# Substitutions in a minibinder against a sulfotransferase

Target sulfotransferase: MNEDKRLNKKVLFIIGAGHSGSTLLGMILGANPKCFYSGEANKIKFLGTQNGEKENRYCKICGSNCPIWSDFNLPENYDLYEYLSLKTSKSNIIDSTKKISWINQRVDEVSKTSAKIYLIYLMRDGRAVVNSRIRKYPKMNVDQLISDWIDQINKTNELFENFSGKKIKLRYEELATEPERVIKSLCEFLKLSYNPKMLRYYEFEHHPLGGNTGTQSLVVKAQKKMIPNPHVELTKRNKYYYETHPLNIKLDLRWKKEMPENALNLFQNMAGTLNNEFMW

Starting minibinder: MKITIDYKAYNKDPAKVVKQAIEKLKASGDKSPSTKRKIAKFSYALEMVEKGGDVDDIQDMVEMGLDA

Structure prediction before any mutation:
Amino acid sequence: MNEDKRLNKKVLFIIGAGHSGSTLLGMILGANPKCFYSGEANKIKFLGTQNGEKENRYCKICGSNCPIWSDFNLPENYDLYEYLSLKTSKSNIIDSTKKISWINQRVDEVSKTSAKIYLIYLMRDGRAVVNSRIRKYPKMNVDQLISDWIDQINKTNELFENFSGKKIKLRYEELATEPERVIKSLCEFLKLSYNPKMLRYYEFEHHPLGGNTGTQSLVVKAQKKMIPNPHVELTKRNKYYYETHPLNIKLDLRWKKEMPENALNLFQNMAGTLNNEFMW
Amino acid sequence: MKITIDYKAYNKDPAKVVKQAIEKLKASGDKSPSTKRKIAKFSYALEMVEKGGDVDDIQDMVEMGLDA
């Protein structure tokens, strides 16, 4: 079998709802010497030169001269993850795309190779997720934002339940409060060597596509002399929180003070039973 | 109603592509909850483009509309 020549050995999918800490988890795992965190790999469809300004949709940390994503062009004879392993010399590729159709297609493609597929379901209290979306889209109807969360969770649960390979559930809130215990256990499950330096993910080189800008701003903050032209720009909704945020991992509980009472009541009525497994 | 977008055209002119998607959905006459959700999300994305909103936030709203 010619699969003994494959460079990519593992594909690690971080699945779940958006706003559940996948960028944080992806960067922690990406600090492992055998891993590359691609971010939301489906975002490769947005790469390319437009008109010369922000035309090159690369990782925000490097900006326009990203060694991974500049001039990215997937060759015909490679699947995405083999090609990423070739470019990075990392055998394990982490993808935090949450779009189910992307995950299904990529799982189908990788299942035909010798690479192992792992699903990591990163769970977060749905109230926190919906509150983060209210901040992001303040004119959107809250019932739509709650319905979107319900739909995403139901589809993710179906994907997770039907997946026959290696899979695990993690809680964002446990990761944020007990990071060493959670990451050590996760490394054992993933067959990766744990290194305590992984918890200082902000000290390592990262090239994610998309993902949480706040978390990426902490990497830039930690490494600003080494990152000359970052494109990380905090939006108004996140600026105060991340400018005052320590570099270390911290539980984000903003929803407990920010989420309006009518939104909490609506969430409980629409999604309370579904959220029982997610509650913090 | 299912709808797709041309990502090369979107990357070049997101306002044009999103406006065309809204027009196609409205012209279909489809009154389903899914189509109403798509129109609402694309309309919000279009407003964000016109106000110079964050590019990633706009992309995420467009993707939410496609999946609505």
């Amino acid at each position: 079998m010619n699969e003994d020549k494959r460079l990519n050995k593992k594909v690690l999918f971080i699945i779940g709802a958006g706003h559940s800490g996948s960028t944080l988890l992806g960067m922690i795992l990406g600090a492992n010497p055998k891993c590359f965190y691609s971010g939301e790999a489906n975002k490769i469809k947005f790469l390319g030169t437009q008109n010369g300004e922000k035309e090159n949709r690369y990782c925000k940390i490097c900006g326009s001269n990203c060694p991974i994503w500049s001039d990215f062009n997937l060759p015909e004879n490679y699947d995405l993850y083999e090609y990423l392993s070739l470019k990075t010399s990392k055998s394990n590729i982490i993808d935090s795309t949450k779009k189910i159709s992307w995950i299904n297609q990529r799982v189908d493609e990788v299942s035909k190779t010798s690479a192992k597929i792992y699903l990591i379901y990163l769970m977060r209290d749905g109230r926190a997720v919906v509150n983060s979306r209210i901040r992001k889209y303040p004119k959107m109807n809250v019932d739509q934002l709650i319905s979107d969360w319900i739909d995403q969770i139901n589809k993710t649960n179906e994907l997770f339940e039907n997946f026959s390979g290696k899979k695990i559930k993690l809680r964002y809130e446990e990761l944020a409060t007990e990071p060493e215990r959670v990451i050590k256990s996760l490394c054992e499950f993933l067959k990766l060597s744990y290194n305590p330096k992984m918890l200082r993910y902000y000290e390592f080189e990262h090239h994610p596509l998309g993902g949480n800008t706040g978390t990426q701003s902490l990497v830039v903050k930690a490494q600003k002399k080494m990152i000359p032209n970052p494109h990380v720009e905090l939006t108004k909704r996140n600026k105060y929180y991340y400018e005052t945020h320590p570099l270390n991992i911290k539980l984000d509980l903003r929803w407990k003070k920010e989420m309006p009472e009518n939104a909490l009541n609506l969430f409980q009525n629409m999604a309370g039973t579904l959220n029982n497994e997610f509650m913090w | 109603m299912k709808i797709t977008i041309d990502y090369k055209a979107y990357n070049k002119d997101p306002a044009k592509v999103v406006k065309q998607a809204i027009e196609k959905l409205k012209a279909s006459g489809d009154k389903s909850p899914s189509t109403k959700r798509k129109i609402a999300k694309f309309s919000y994305a279009l407003e964000m483009v016109e106000k110079g909103g964050d590019v990633d936030d706009i992309q995420d709203m467009v993707e939410m509309g496609l999946d609505a």

All structures and binding outcomes here are computed predictions, and experiments might show otherwise.

## Round 1: Q59V

Q: Binder Q59, in helix 4, rests against target F46. Does Q59V improve, impair or maintain binding?

A: It likely impairs binding severely, so the parent sequence stays. No reliable bound arrangement emerges, leaving no contacts to explain why.

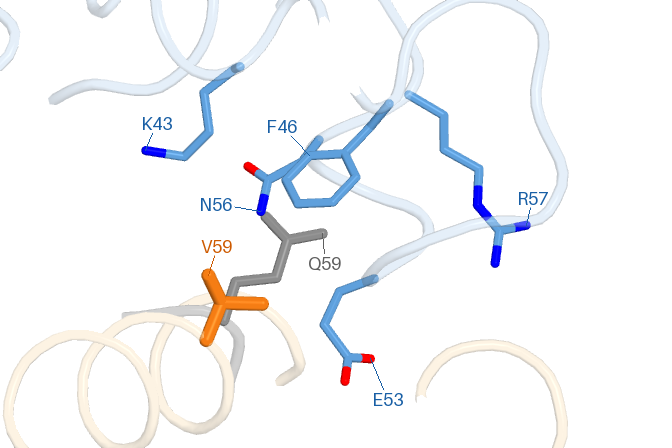
Q59V, with the old side chain gray, the new one orange, and target K43, F46 and R57 blue. These views use one predicted model apiece and draw its polar contacts as dashes; the text follows the consensus of the predictions, so the two can differ.

## Round 2: Q59D

Q: Does Q59D, at the same spot beside target F46, damage the interface?

A: No, it likely benefits binding, and it enters the parent sequence. D59 keeps the F46 contact and adds a salt bridge to target R57, suggesting that this site rewards negative charge.

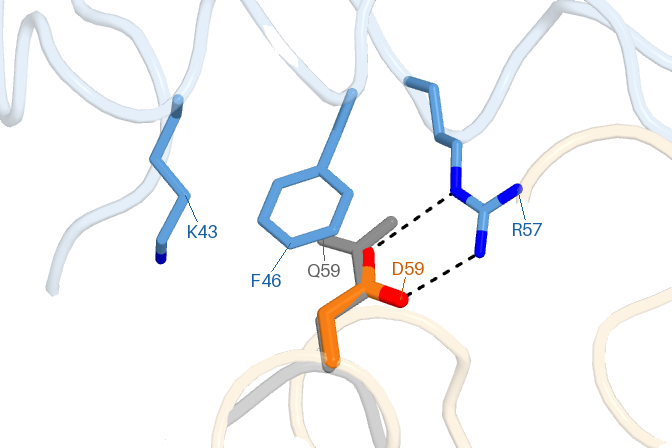
Q59D with target K43, F46 and R57.

## Round 3: K41W and M48E

Q: In binder helix 3, K41 touches target M140 and pairs with D148, while M48 touches target Y137. True or false: K41W with M48E would favor binding.

A: True, by prediction, and both substitutions carry forward. W41 lies against target Y137, M140 and L145 and hydrogen-bonds to D148, while E48 has no lasting contact. Tryptophan plausibly covers a hydrophobic patch while satisfying the neighboring acid, though this round cannot separate the substitutions.

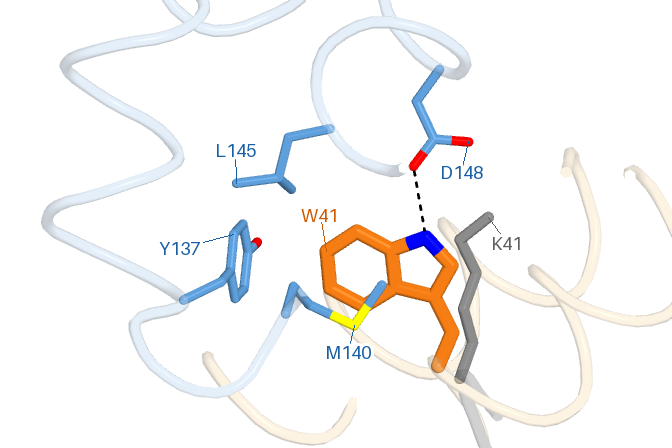
K41W with target Y137, M140, L145 and D148.

## Round 4: A40V

Q: Binder A40, in helix 3, sits against target M140. Does A40V favor binding or disfavor it?

A: It is predicted to disfavor it strongly. V40 still touches M140, but binder R37 loses target S147. The branched side chain may be too bulky for the helix to seat well.

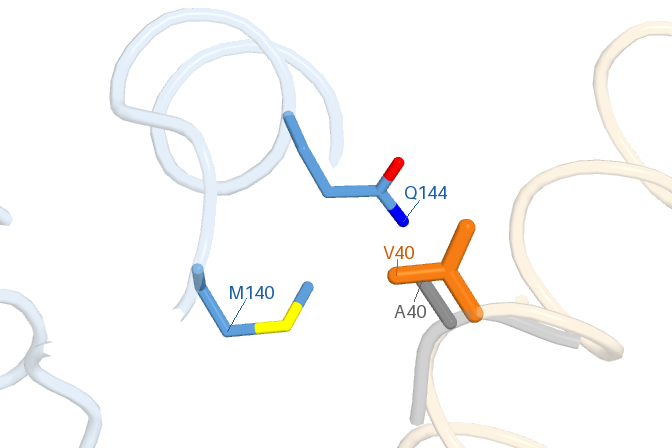
A40V with target M140 and Q144.

## Round 5: W41Y and E63I

Q: Binder W41 covers the hydrophobic patch, and E63, in helix 4, pairs with target K45 and K99 and touches F46. How do W41Y and E63I affect the bound state?

A: The modelled complex is destabilized. Y41 keeps target M140 and D148 but misses Y137 and L145, while I63 touches target K43 and F46 and forfeits the salt bridges. Either loss could be responsible.

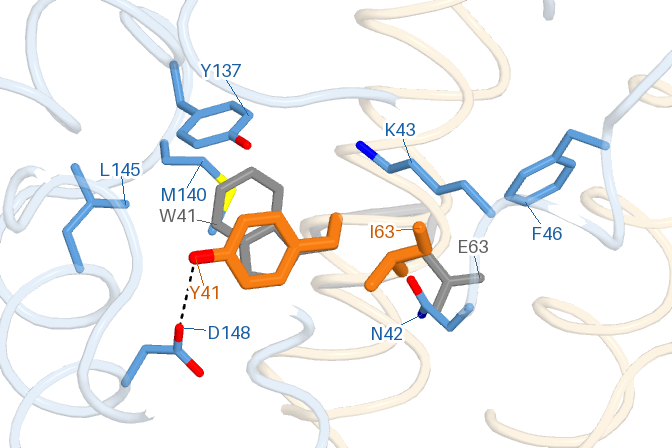
W41Y and E63I with target K43, F46, Y137, M140, L145 and D148.

## Round 6: N11R and E47D

Q: Binder N11, in helix 1, hydrogen-bonds to target R57 and the K45 backbone. Binder E47, in helix 3, pairs with target K139. Would N11R with E47D help or hurt?

A: Neither, in the prediction, so the parent sequence stays. R11 bonds to the backbone of target K45 and L47 and touches F46, while the shorter D47 hardly reaches K139. The effects may be small or may cancel.

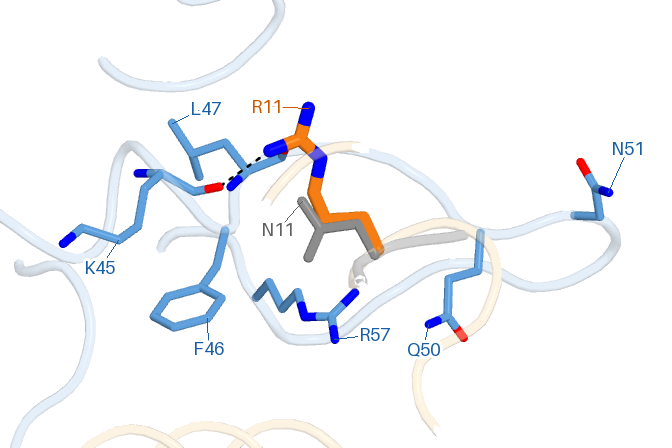
N11R with target K45, F46, L47 and R57.

## Round 7: Y44D and D54N

Q: Binder Y44, in helix 3, lies across target Y137, K139 and M140, and binder loop residue D54 hydrogen-bonds to target N56. Do Y44D and D54N improve, impair or maintain binding?

A: They likely impair it. D44 only grazes the patch, and N54 bonds to target E233 instead. Losing the aromatic cover is a plausible cause, though it is not tested alone.

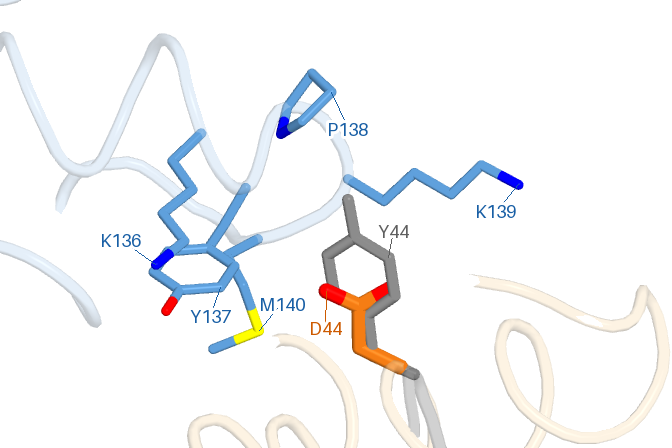
Y44D with target Y137, K139 and M140.

## Round 8: N11Y

Q: Binder N11 bonds to target R57 and the K45 backbone. Does N11Y damage the interface?

A: No, binding likely holds, though the substitution is not kept. Y11 retains the backbone bond and touches target F46 and T49, while binder Y10 and E63 lose F46. This looks like an even trade.

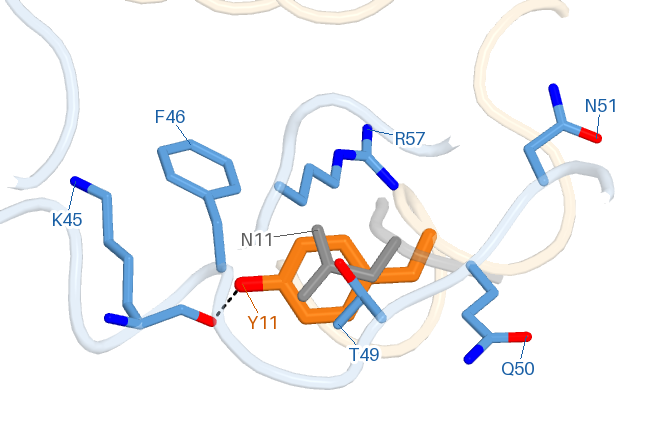
N11Y with target K45, F46, T49 and R57.

## Round 9: D67Q

Q: Binder D67, near the end of helix 4, forms a salt bridge with target K99. True or false: D67Q would favor binding.

A: False; predicted binding is about the same, and D67 stays. Q67 still touches K99, and its backbone bonds to target K155, so this salt bridge seems dispensable.

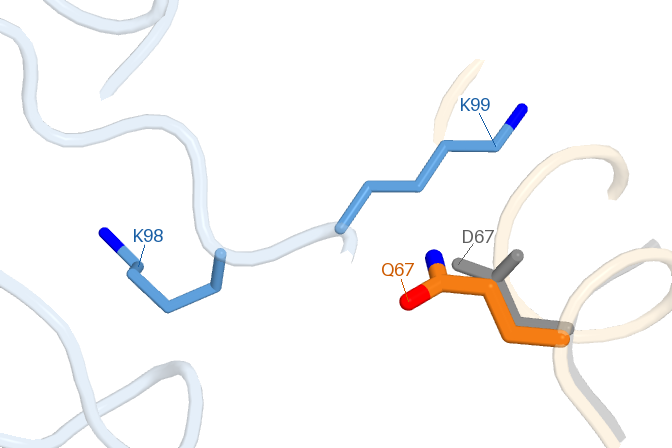
D67Q with target K98 and K99.

## Round 10: W41K and V55A

Q: Binder W41 covers target Y137, M140 and L145, and binder V55, in helix 4, touches target K54 and R57. Do W41K and V55A favor binding or disfavor it?

A: They are expected to disfavor it strongly. K41 makes only a salt bridge to target D148, which binder R37 gives up, and A55 has no stable contact. Lost nonpolar packing at either site could contribute.

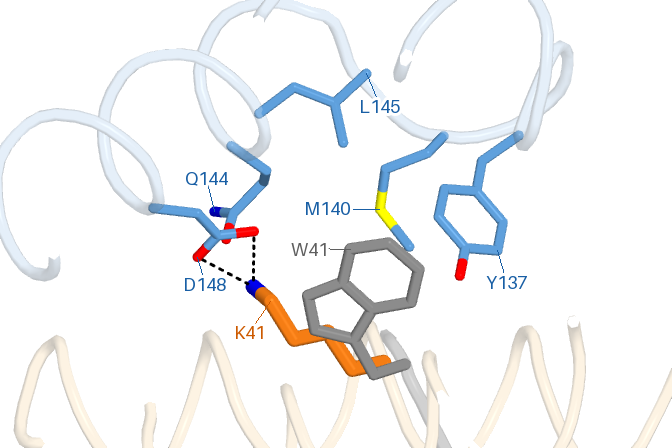
W41K with target Y137, M140, L145 and D148.

## Round 11: A40S and W41D

Q: Binder A40 and W41 both rest on target M140. What do A40S and W41D do to the bound state?

A: It is greatly destabilized in the prediction. S40 makes no lasting contact, and D41 merely brushes M140. The polar pair probably covers the patch poorly, and target D148 may repel the new acid.

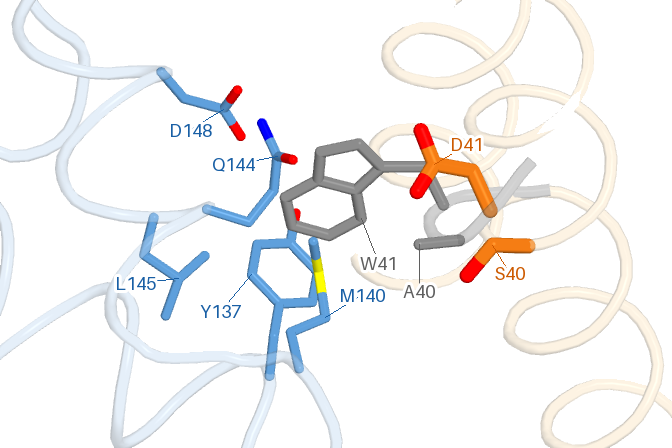
A40S and W41D with target Y137, M140, L145 and D148.

## Round 12: W41S and M64K

Q: Binder W41 spans the patch, and M64, in helix 4, leans on target D148. Would W41S with M64K help or hurt?

A: They are predicted to hurt badly. S41 scarcely reaches target M140, and K64 keeps D148 but comes close to target R133. Lost packing and repulsion between positive charges may both matter.

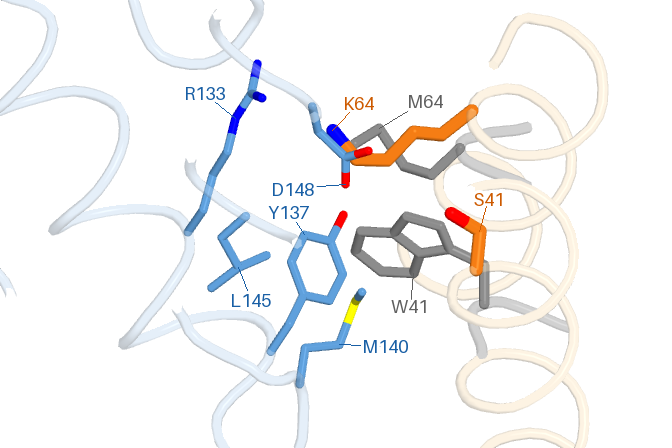
W41S and M64K with target R133, Y137, M140 and D148.

## Round 13: N11R and W41K

Q: Binder N11 bonds to target K45 and R57, while binder W41 covers the patch. Do N11R and W41K improve, impair or maintain binding?

A: They likely impair it. R11 bonds to the backbone of target K45 and L47 and touches F46 and T49, while K41 only pairs with target D148. Since N11R was tolerated alongside E47D, losing tryptophan is the likelier cause. The steeper drop in round 10 hints that V55 contributes too.

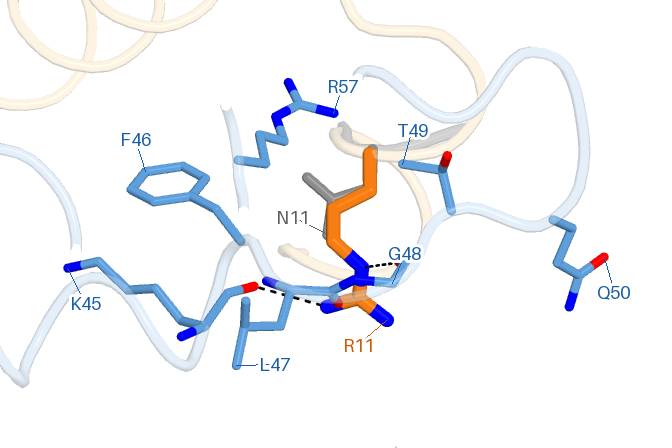
N11R with target K45, F46, L47 and T49.

## Round 14: K51Q and D56Q

Q: Binder K51, in helix 3, sits near the like-charged target K139. Binder D56, in helix 4, touches target N56 and pairs with K60. Do K51Q and D56Q damage the interface?

A: No, binding likely holds, and the parent sequence stays. Q51 hardly meets K139, while Q56 trades the salt bridge for backbone bonds to target N56 and Y58. These bonds and the relieved repulsion may offset the lost charge pair.

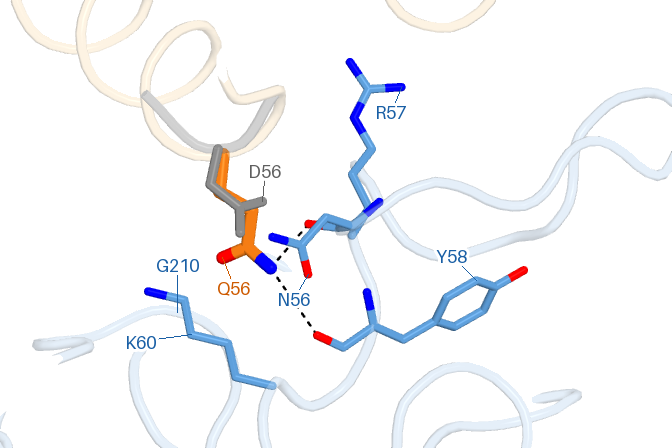
D56Q with target N56, Y58 and K60.

## Round 15: K12Q and M61W

Q: Binder K12, in helix 1, has no regular target partner, and M61, in helix 4, touches target Y137. True or false: K12Q with M61W would favor binding.

A: False; computed binding is far weaker. Q12 skims target Q50 and N51, and W61 still meets Y137, but binder R37 and M64 lose target Q144 and D148, respectively. The large ring may crowd the interface, though its effect is not isolated.

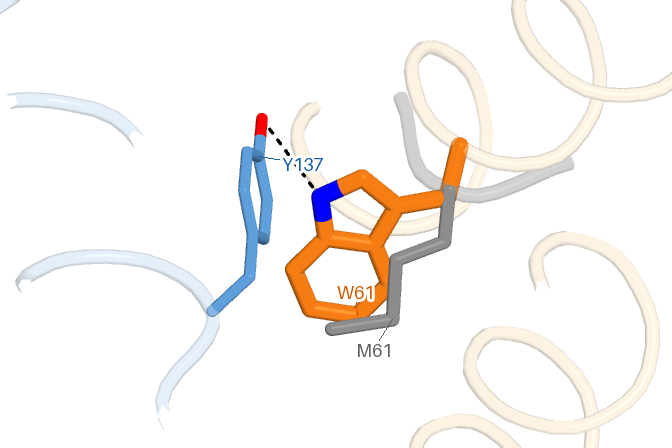
M61W with target Y137.

## Round 16: Y7T

Q: Binder Y7, in helix 1, rests on target K45 and F46. Does Y7T favor binding or disfavor it?

A: Neither, the prediction suggests, and Y7 stays. T7 touches the same residues, so a ring appears unnecessary here.

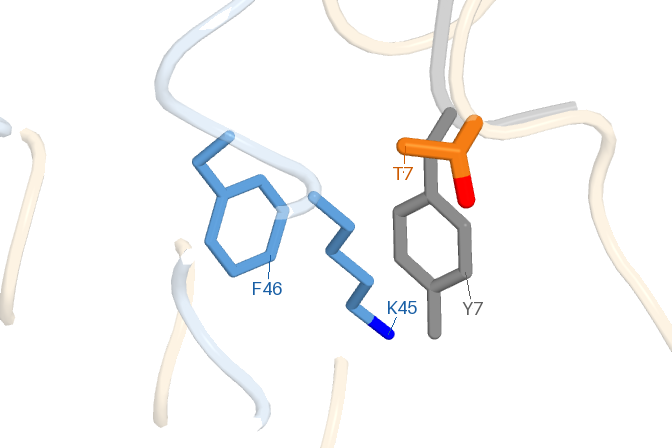
Y7T with target K45 and F46.

## What the predictions favor

The best design carries K41W, M48E and Q59D. Its interface is confidently modelled, and its predicted binding is far better than that of the start.

Final sequence: MKITIDYKAYNKDPAKVVKQAIEKLKASGDKSPSTKRKIAWFSYALEEVEKGGDVDDIDDMVEMGLDA

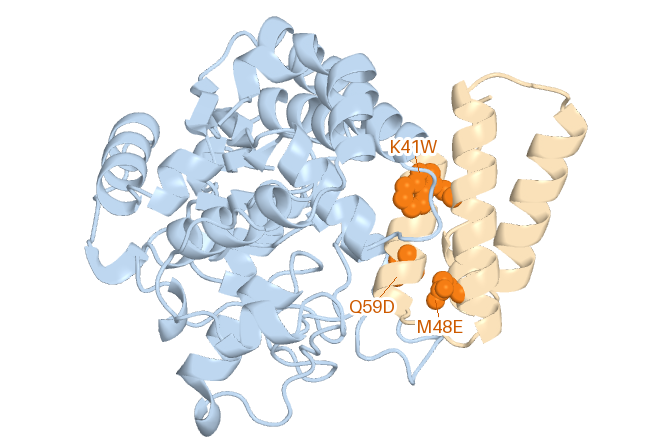
The final complex, with the target pale blue, the binder pale orange, and side chains that differ from the start as orange spheres.

In binder helix 3, the predictions favor aromatic cover for target Y137, M140 and L145. That means tryptophan at 41, which also bonds to target D148, tyrosine at 44, and a small alanine at 40.

In helix 4, they favor acids facing the target's basic residues, most clearly D59 opposite target R57. Binder D57, D60 and E63 also form salt bridges, and V55 and M61 add packing, though none is tested alone. Binder positions 7, 11 and 67 tolerate the substitutions tried, as do 47, 51 and 56 within paired changes.

The predictions argue against valine at binder position 40 or 59, and against giving up W41. On the weaker evidence of paired substitutions, they also discourage aspartate at 44, alanine at 55, tryptophan at 61, isoleucine at 63 and lysine at 64.